Client: The target is the Fur-regulated basic protein FbpA from Bacillaceae: MNLSPTRLTAGVEERRQHLIHKLWTMGYSEDRVGKQTEDMTLTELEQIHINLKCKFSSQMEVNLED

The starting antibody Fv, numbered sequentially along each chain, is: VH: QVQLVESGGGVVRPGRSLRLSCAASGFTFWHKTMNWVRQAPGKGLEWVAYIKADGSQKYYRDSVKGRFTISRDDSKNTLYLQMNSLRTEDTAVYYCARTAAGMEPSGTISMEMDVWGLGTTVTVSS VL: DIVMTQSPLSLSVTPGEPASISCRSSQSVQLSDGSSDLDWYLQKPGHSPQLLIYLASNRASGVPDRFSGSGSGTEYTLKISRVEAEDVGVYYCMQNRHFPYTFGQGTKLEIK

Predicted structure:
């Protein structure tokens, strides 16, 4: 049974969509050259999410969830 | 044609209330963190309040805590400032301002106020 | 609260000459990566504020390259290499490192 590639691709896309919506709730929807979050890779979105969480924490009173 | 337009200012006596509105257009409002900034006559700028894009976190300058409430209605693309128990020192032009959340190639996140409204005047006098 | 102190509070500049505005913070607004949560805004007479510089040294979209920002820690500078008539107004530094966000007192730039 060859389920791995299709399940990995579906899992990546599900995680990607989750992060896109999460970034929107944190106030981030595009980079400085206009690239939309919907056009970003999972890796790009994960890095942005980590950096935003760190930023909000440093400004005090930011409640970040993974 | 990104635009922010404030309204709801006026002349009121101390102890009264006003609600300011800020109508947003030209961008996806619910994706953006918003601020109120005020400027007393002949004085400098003073940050008043901040609301996260999803409305989950709000911050205020100490002098308005407990009296002012920042809120948003994303279905109407509108930011609000409810101002209760107004004092003469609250007299100012009130601006709404949008936070641009950007990331530099280095990974640094910036939180500058990149779009400002036209302002609405609040005068609190006896 | 972080107190932001600008100097000078007023300056008159001959068109075409440089101008320099200092901003000092009561505590560091610099992040661990060396960048700084320090913005500069201009309010032209009769207008709303507009963003000039973010993260201490980055020009906002549409801002002429005669504007530059620099600094670190608690000391920051805005420079205008050749002042033009359209540069008249009040300049504010602002920190957004910690809540509450705070502005400097403003520096009024006039043309001689």
């Amino acid at each position: 049974m060859n389920l791995s590639p299709t399940r990995l691709t579906a899992g990546v896309e599900e995680r990607r969509q989750h992060l896109i919506h999460k970034l929107w709730t944190m106030g981030y929807s595009e980079d400085r050259v206009g690239k939309q979050t919907e056009d970003m890779t999972l890796t790009e979105l994960e890095q942005i999410h980590i950096n935003l969480k760190c930023k909000f924490s440093s400004q005090m009173e930011v409640n970040l969830e993974d | 044609q990104v635009q922010l337009v404030e309204s709801g200012g006026g002349v009121v006596r101390p102890g009264r209330s006003l609600r300011l509105s800020c109508a947003a257009s030209g961008f996806t409002f619910w994706h953006k963190t918003m601020n109120w900034v005020r400027q007393a006559p002949g004085k400098g700028l003073e940050w008043v309040a901040y609301i996260k894009a999803d409305g989950s976190q709000k911050y205020y300058r100490d002098s308005v805590k407990g009296r002012f409430t920042i809120s948003r209605d994303d279905s109407k693309n509108t930011l609000y400032l409810q101002m209760n128990s107004l004092r003469t020192e609250d007299t100012a032009v009130y601006y709404c301002a949008r936070t641009a959340a950007g990331m530099e190639p280095s990974g640094t996140i910036s939180m500058e106020m990149d779009v400002w409204g036209l302002g609405t005047t609040v005068t609190v006098s006896s | 609260d972080i107190v932001m102190t600008q100097s000078p509070l007023s300056l008159s500049v001959t068109p075409g000459e440089p101008a320099s505005i200092s901003c000092r913070s009561s505590q560091s607004v610099q992040l661990s990566d060396g960048s700084s949560d320090l913005d500069w805004y201009l309010q032209k007479p009769g207008h709303s504020p507009q963003l000039l510089i973010y993260l201490a040294s980055n020009r906002a979209s549409g801002v002429p390259d005669r504007f530059s920002g620099s600094g670190s820690g608690t000391e920051y500078t805005l420079k205008i290499s050749r002042v033009e008539a359209e540069d008249v107004g009040v300049y504010y530094c602002m920190q957004n490192r910690h809540f509450p966000y705070t502005f400097g007192q403003g520096t009024k730039l006039e043309i001689k």

Consultant: The structures and binding effects discussed here are all predicted, not measured.

Client: In the light chain's CDR-L3, L:F99 rests against the target's Q59. So if I introduce L:F99->H, does predicted binding go down?

Consultant: Yes, it is predicted to drop. Histidine still meets Q59, but L:H98 loses its hydrogen bond to the target's S58 backbone, and heavy-chain H:M111 loses its packing against target K55. The smaller, more polar ring may unsettle the surrounding interface.

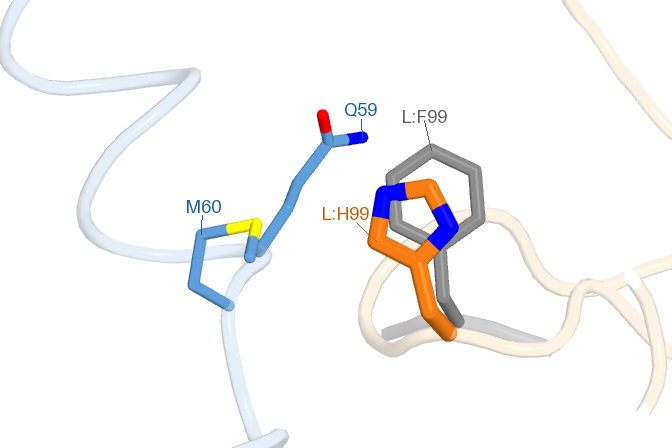
L:F99->H, with the old side chain gray, the new one orange, and target Q59 and M60 blue. These views use one predicted model apiece and draw its polar contacts as dashes; only those that persist from model to model count as bonds in the text.

Client: The backbone of H:G107 in CDR-H3 hydrogen-bonds to target N51. If H:G107->S were the only difference from the running best, would modelled binding remain the same?

Consultant: No, it would be expected to decrease. Serine only grazes N51, and the bond is gone. Glycine's flexibility probably lets the backbone reach its partner.

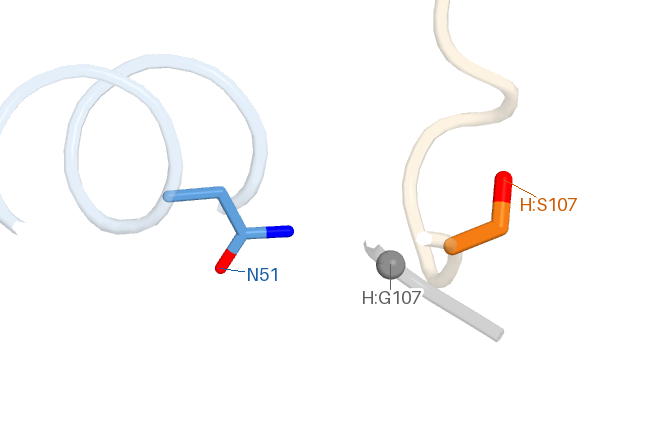
H:G107->S beside target N51.

Client: H:A53 in CDR-H2 contacts target T25, while H:M103 in CDR-H3 lies against target I48 and N51. Would you expect H:A53->G with H:M103->N to help this binder engage?

Consultant: No, the pair is predicted to hinder engagement severely. No reliable bound structure emerges, so contacts cannot explain the loss. Both changes remove nonpolar surface, but neither can be blamed individually.

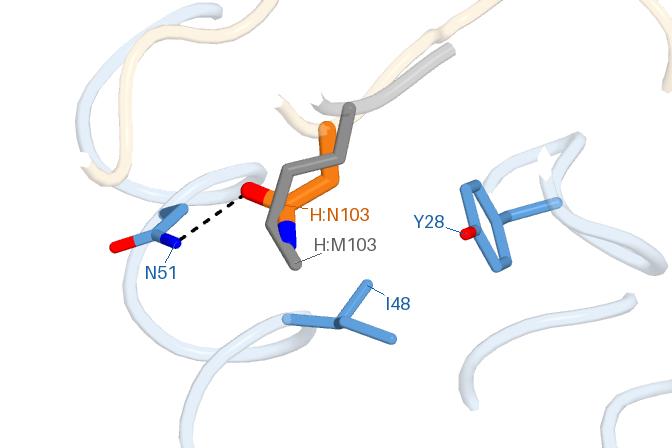
H:M103->N with target Y28, I48 and N51.

Client: H:Y59 in CDR-H2 brushes target M60, and H:E104 in CDR-H3 forms a salt bridge with target R32. If I introduce H:Y59->H and H:E104->Y, does predicted binding go down?

Consultant: No, it holds about steady in the prediction, and neither is kept. Histidine settles against M60, tyrosine lies against R32, and the H:M103 backbone gains a hydrogen bond to target Y28. These gains may offset the lost salt bridge.

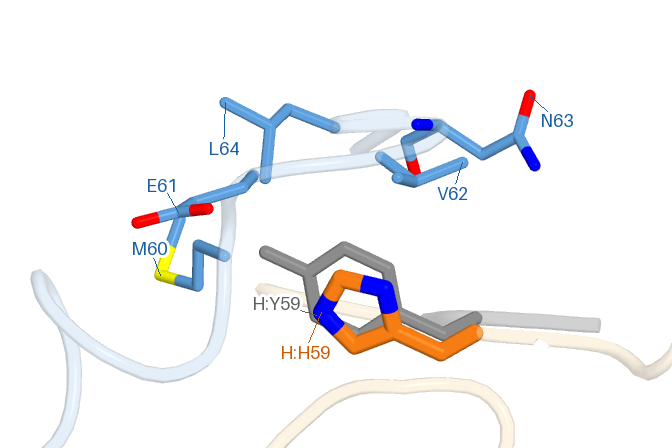
H:Y59->H with target M60 through L64.

Client: Back to L:F99, against target Q59. With L:F99->L as the only difference, would modelled binding remain the same?

Consultant: No, a decrease is predicted. Leucine trades the packing for a backbone-to-backbone hydrogen bond with Q59, and L:Y101 adds packing there, so the contacts give no clear explanation. Since histidine also falls short, the site may prefer a large, nonpolar ring.

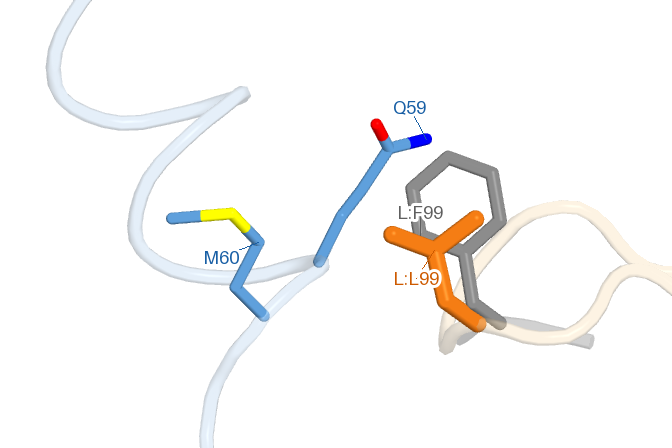
L:F99->L beside target Q59 and M60.

Client: In CDR-H3, H:I109 nestles against target N51, L52 and K55, with a backbone hydrogen bond to K55, and H:S110 hydrogen-bonds to target R32. Would you expect H:I109->T with H:S110->G to help engagement?

Consultant: No, they are expected to hinder it. Threonine keeps the backbone bond but packs only against L52, and glycine loses the bond to R32, although the H:G102 backbone gains one. Reduced packing, the missing serine hydroxyl or both could be responsible.

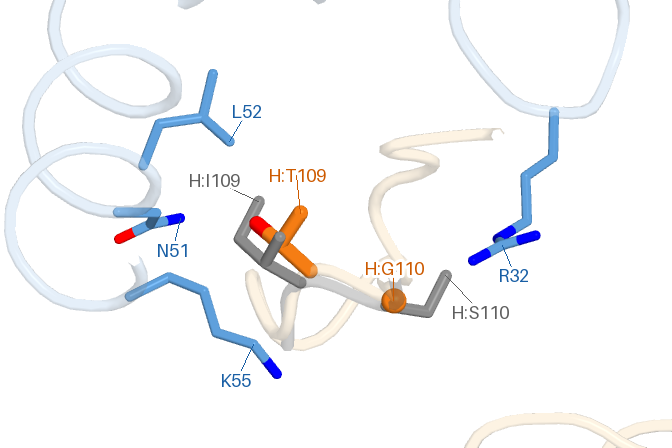
H:I109->T and H:S110->G with target R32, N51, L52 and K55.

Client: H:D54 in CDR-H2 sits against target T25, and their backbones share a hydrogen bond. So if I introduce H:D54->T, does predicted binding go down?

Consultant: Yes, it is predicted to drop sharply, leaving the starting design as the running best. The modelled complex is too uncertain to show new contacts. Threonine's branching might distort the loop, or aspartate's charge might be needed.

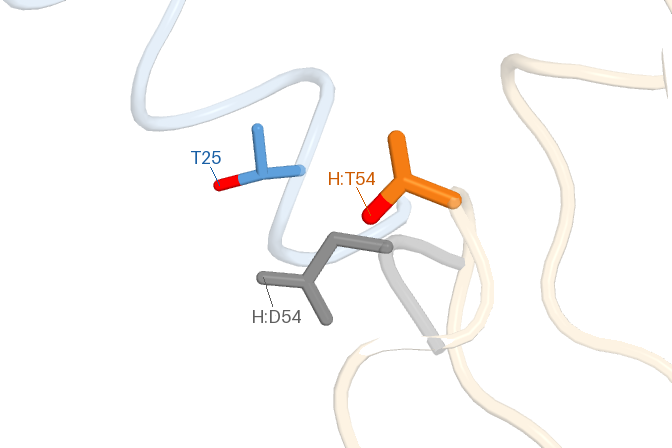
H:D54->T next to target T25.

Client: H:T33 in CDR-H1 only skims target M26 and G27. If H:T33->N were the only difference, would modelled binding remain the same?

Consultant: No, it is predicted to increase, and this variant becomes the running best. Asparagine hydrogen-bonds to the M26 backbone, and L:Y101 gains packing against target Q59. The amide probably reaches a backbone group that threonine's shorter side chain cannot.

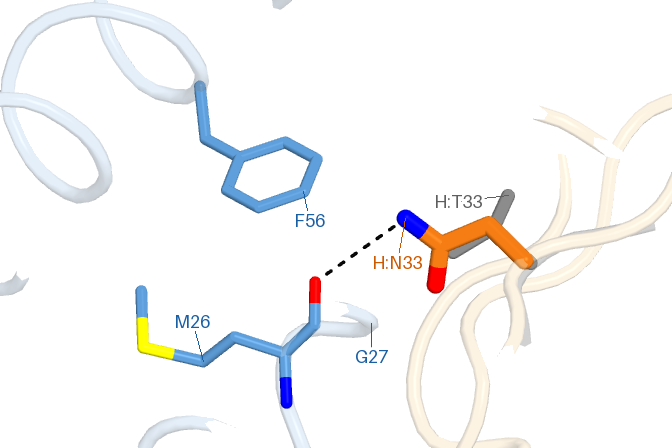
H:T33->N with target M26, G27 and F56.

Client: H:W30, also in CDR-H1, leans on target W24. Would you expect H:W30->L to help engagement?

Consultant: No, predicted engagement seems unaffected, so tryptophan stays. Leucine hardly reaches W24, which suggests that this contact between rings contributes little.

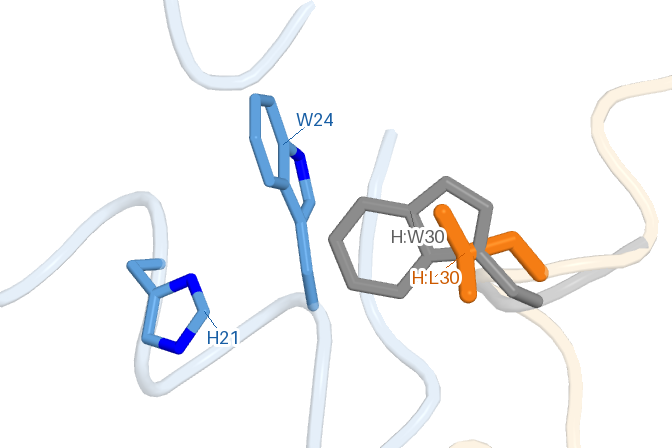
H:W30->L with target H21 and W24.

Client: H:Q57 in CDR-H2 lightly touches target M60. If I introduce H:Q57->V, does predicted binding go down?

Consultant: No, it is expected to hold steady, and the change is not kept. Valine makes no consistent target contact, while H:K52 picks up packing against target M26. Glutamine apparently has little to lose here.

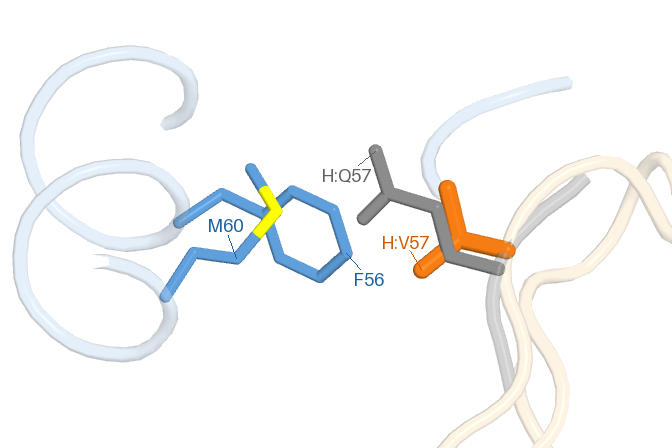
H:Q57->V with target F56 and M60.

Client: H:G102 in CDR-H3 just grazes target Y28 and R32. If H:G102->F were the only difference from the running best, would modelled binding remain the same?

Consultant: No, computed binding increases, so phenylalanine joins H:N33 in the running best. The ring lies across target E30, D31 and R32. Next door, H:M103 gains a backbone hydrogen bond to target Y28 and packing against target Q47. The ring probably covers loop surface that glycine leaves bare, and may steady its neighbor.

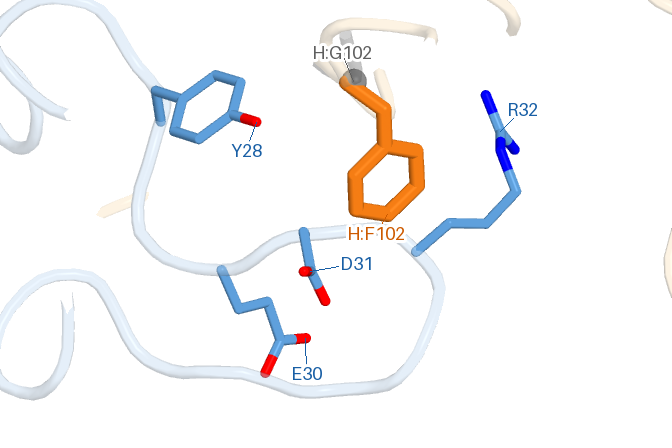
H:G102->F with target Y28, E30, D31 and R32.

Client: With H:F102 now against target E30, D31 and R32, would you expect H:F102->Y to help engagement?

Consultant: No, modelled engagement is about the same, and phenylalanine stays. Tyrosine covers the same residues, suggesting that the ring does the work and the hydroxyl adds little.

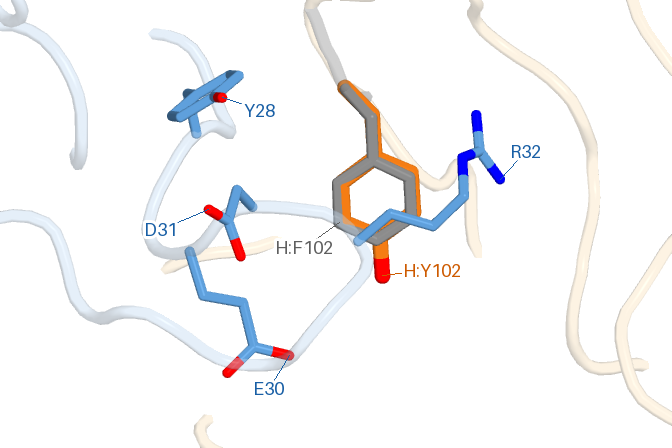
H:F102->Y with target Y28, E30, D31 and R32.

Client: H:H31 in CDR-H1 contacts target W24 and S29, and H:E112 in CDR-H3 forms a salt bridge with target R32. If I introduce H:H31->F and H:E112->D, does predicted binding go down?

Consultant: Yes, it is predicted to fall, and both are set aside. Phenylalanine touches the same residues and aspartate keeps the salt bridge, so the contacts don't explain it. A shorter acid might strain the bridge, or histidine's polarity might matter, but this variant cannot separate them.

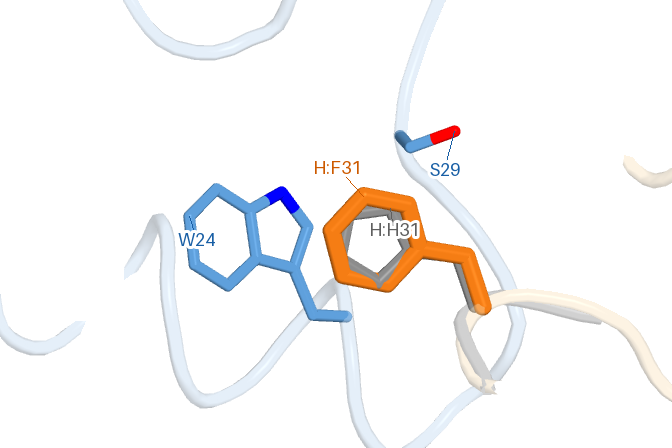
H:H31->F with target W24 and S29.

Client: In the running best, H:Y59 now rests against target M60. With H:Y59->M as the only difference, would modelled binding remain the same?

Consultant: Yes, it is expected to stay about level, so tyrosine remains. Methionine also meets M60, and L:F99 gains contact with that residue. Together with the earlier histidine variant, this suggests a tolerant position.

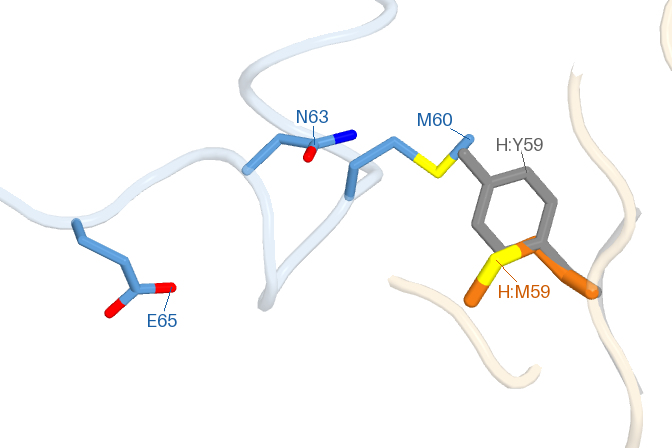
H:Y59->M with target M60, N63 and E65.

Client: H:K52 in CDR-H2 lies against target F56, and H:A101 in CDR-H3 now only skims target G27, Y28 and E30. Would you expect H:K52->Q with H:A101->I to help engagement?

Consultant: Yes, the pair is predicted to help, and both enter the running best. Glutamine hydrogen-bonds to the target's T25 backbone and contacts its M26. Isoleucine fits against target G27, Y28, L52 and F56, while H:M103 gives up its bond and packing with Y28. The larger side chain may fill a gap between the target's loop and helix while the amide anchors its backbone, but neither change can be credited alone.

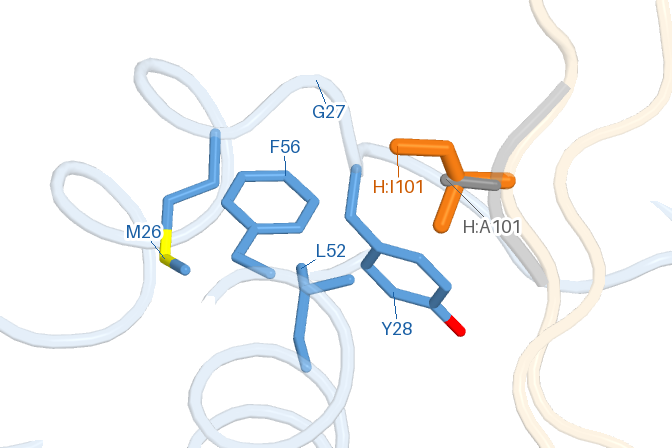
H:A101->I with target M26, G27, Y28, L52 and F56.

Client: Which design is the best overall?

Consultant: The one carrying H:T33->N, H:K52->Q, H:A101->I and H:G102->F. Its interface is confidently modelled, and it is predicted to bind far better than the start. Its sequence is: VH: QVQLVESGGGVVRPGRSLRLSCAASGFTFWHKNMNWVRQAPGKGLEWVAYIQADGSQKYYRDSVKGRFTISRDDSKNTLYLQMNSLRTEDTAVYYCARTAIFMEPSGTISMEMDVWGLGTTVTVSS VL: DIVMTQSPLSLSVTPGEPASISCRSSQSVQLSDGSSDLDWYLQKPGHSPQLLIYLASNRASGVPDRFSGSGSGTEYTLKISRVEAEDVGVYYCMQNRHFPYTFGQGTKLEIK

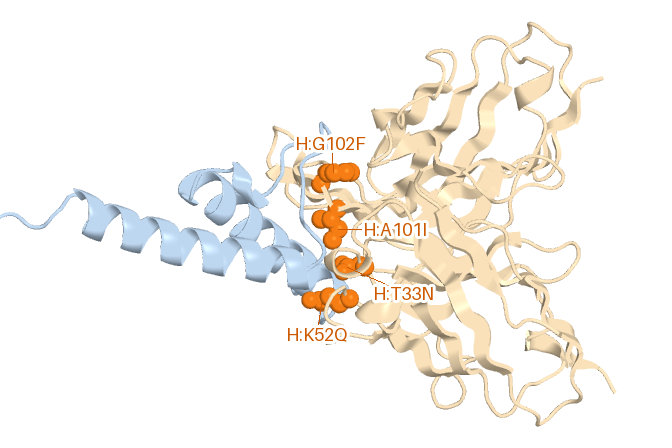
The final complex, with the target pale blue, the binder pale orange, and side chains that differ from the start as orange spheres.

Client: What does this target want from a binder?

Consultant: The predictions favor building out lightly touching positions along target T25 to R32: asparagine at H:33 to reach the backbone, an aromatic ring at H:102, and glutamine at H:52 paired with the bulky, nonpolar isoleucine at H:101.

They also favor keeping phenylalanine at L:99 against target Q59, glycine at H:107 by target N51, and aspartate at H:54 by target T25. The best design retains nonpolar H:M103, H:I109 and H:M111 along the helix, acidic H:E104 and H:E112 at target R32, and L:D37 at target K55, though no variant isolates their contributions. H:30, H:57 and H:59 appear tolerant.

The predictions argue most strongly against threonine at H:54 and against H:A53->G with H:M103->N. They also disfavor trimming H:I109 and H:S110 together, and combining H:H31->F with H:E112->D, even though that pair keeps its contacts.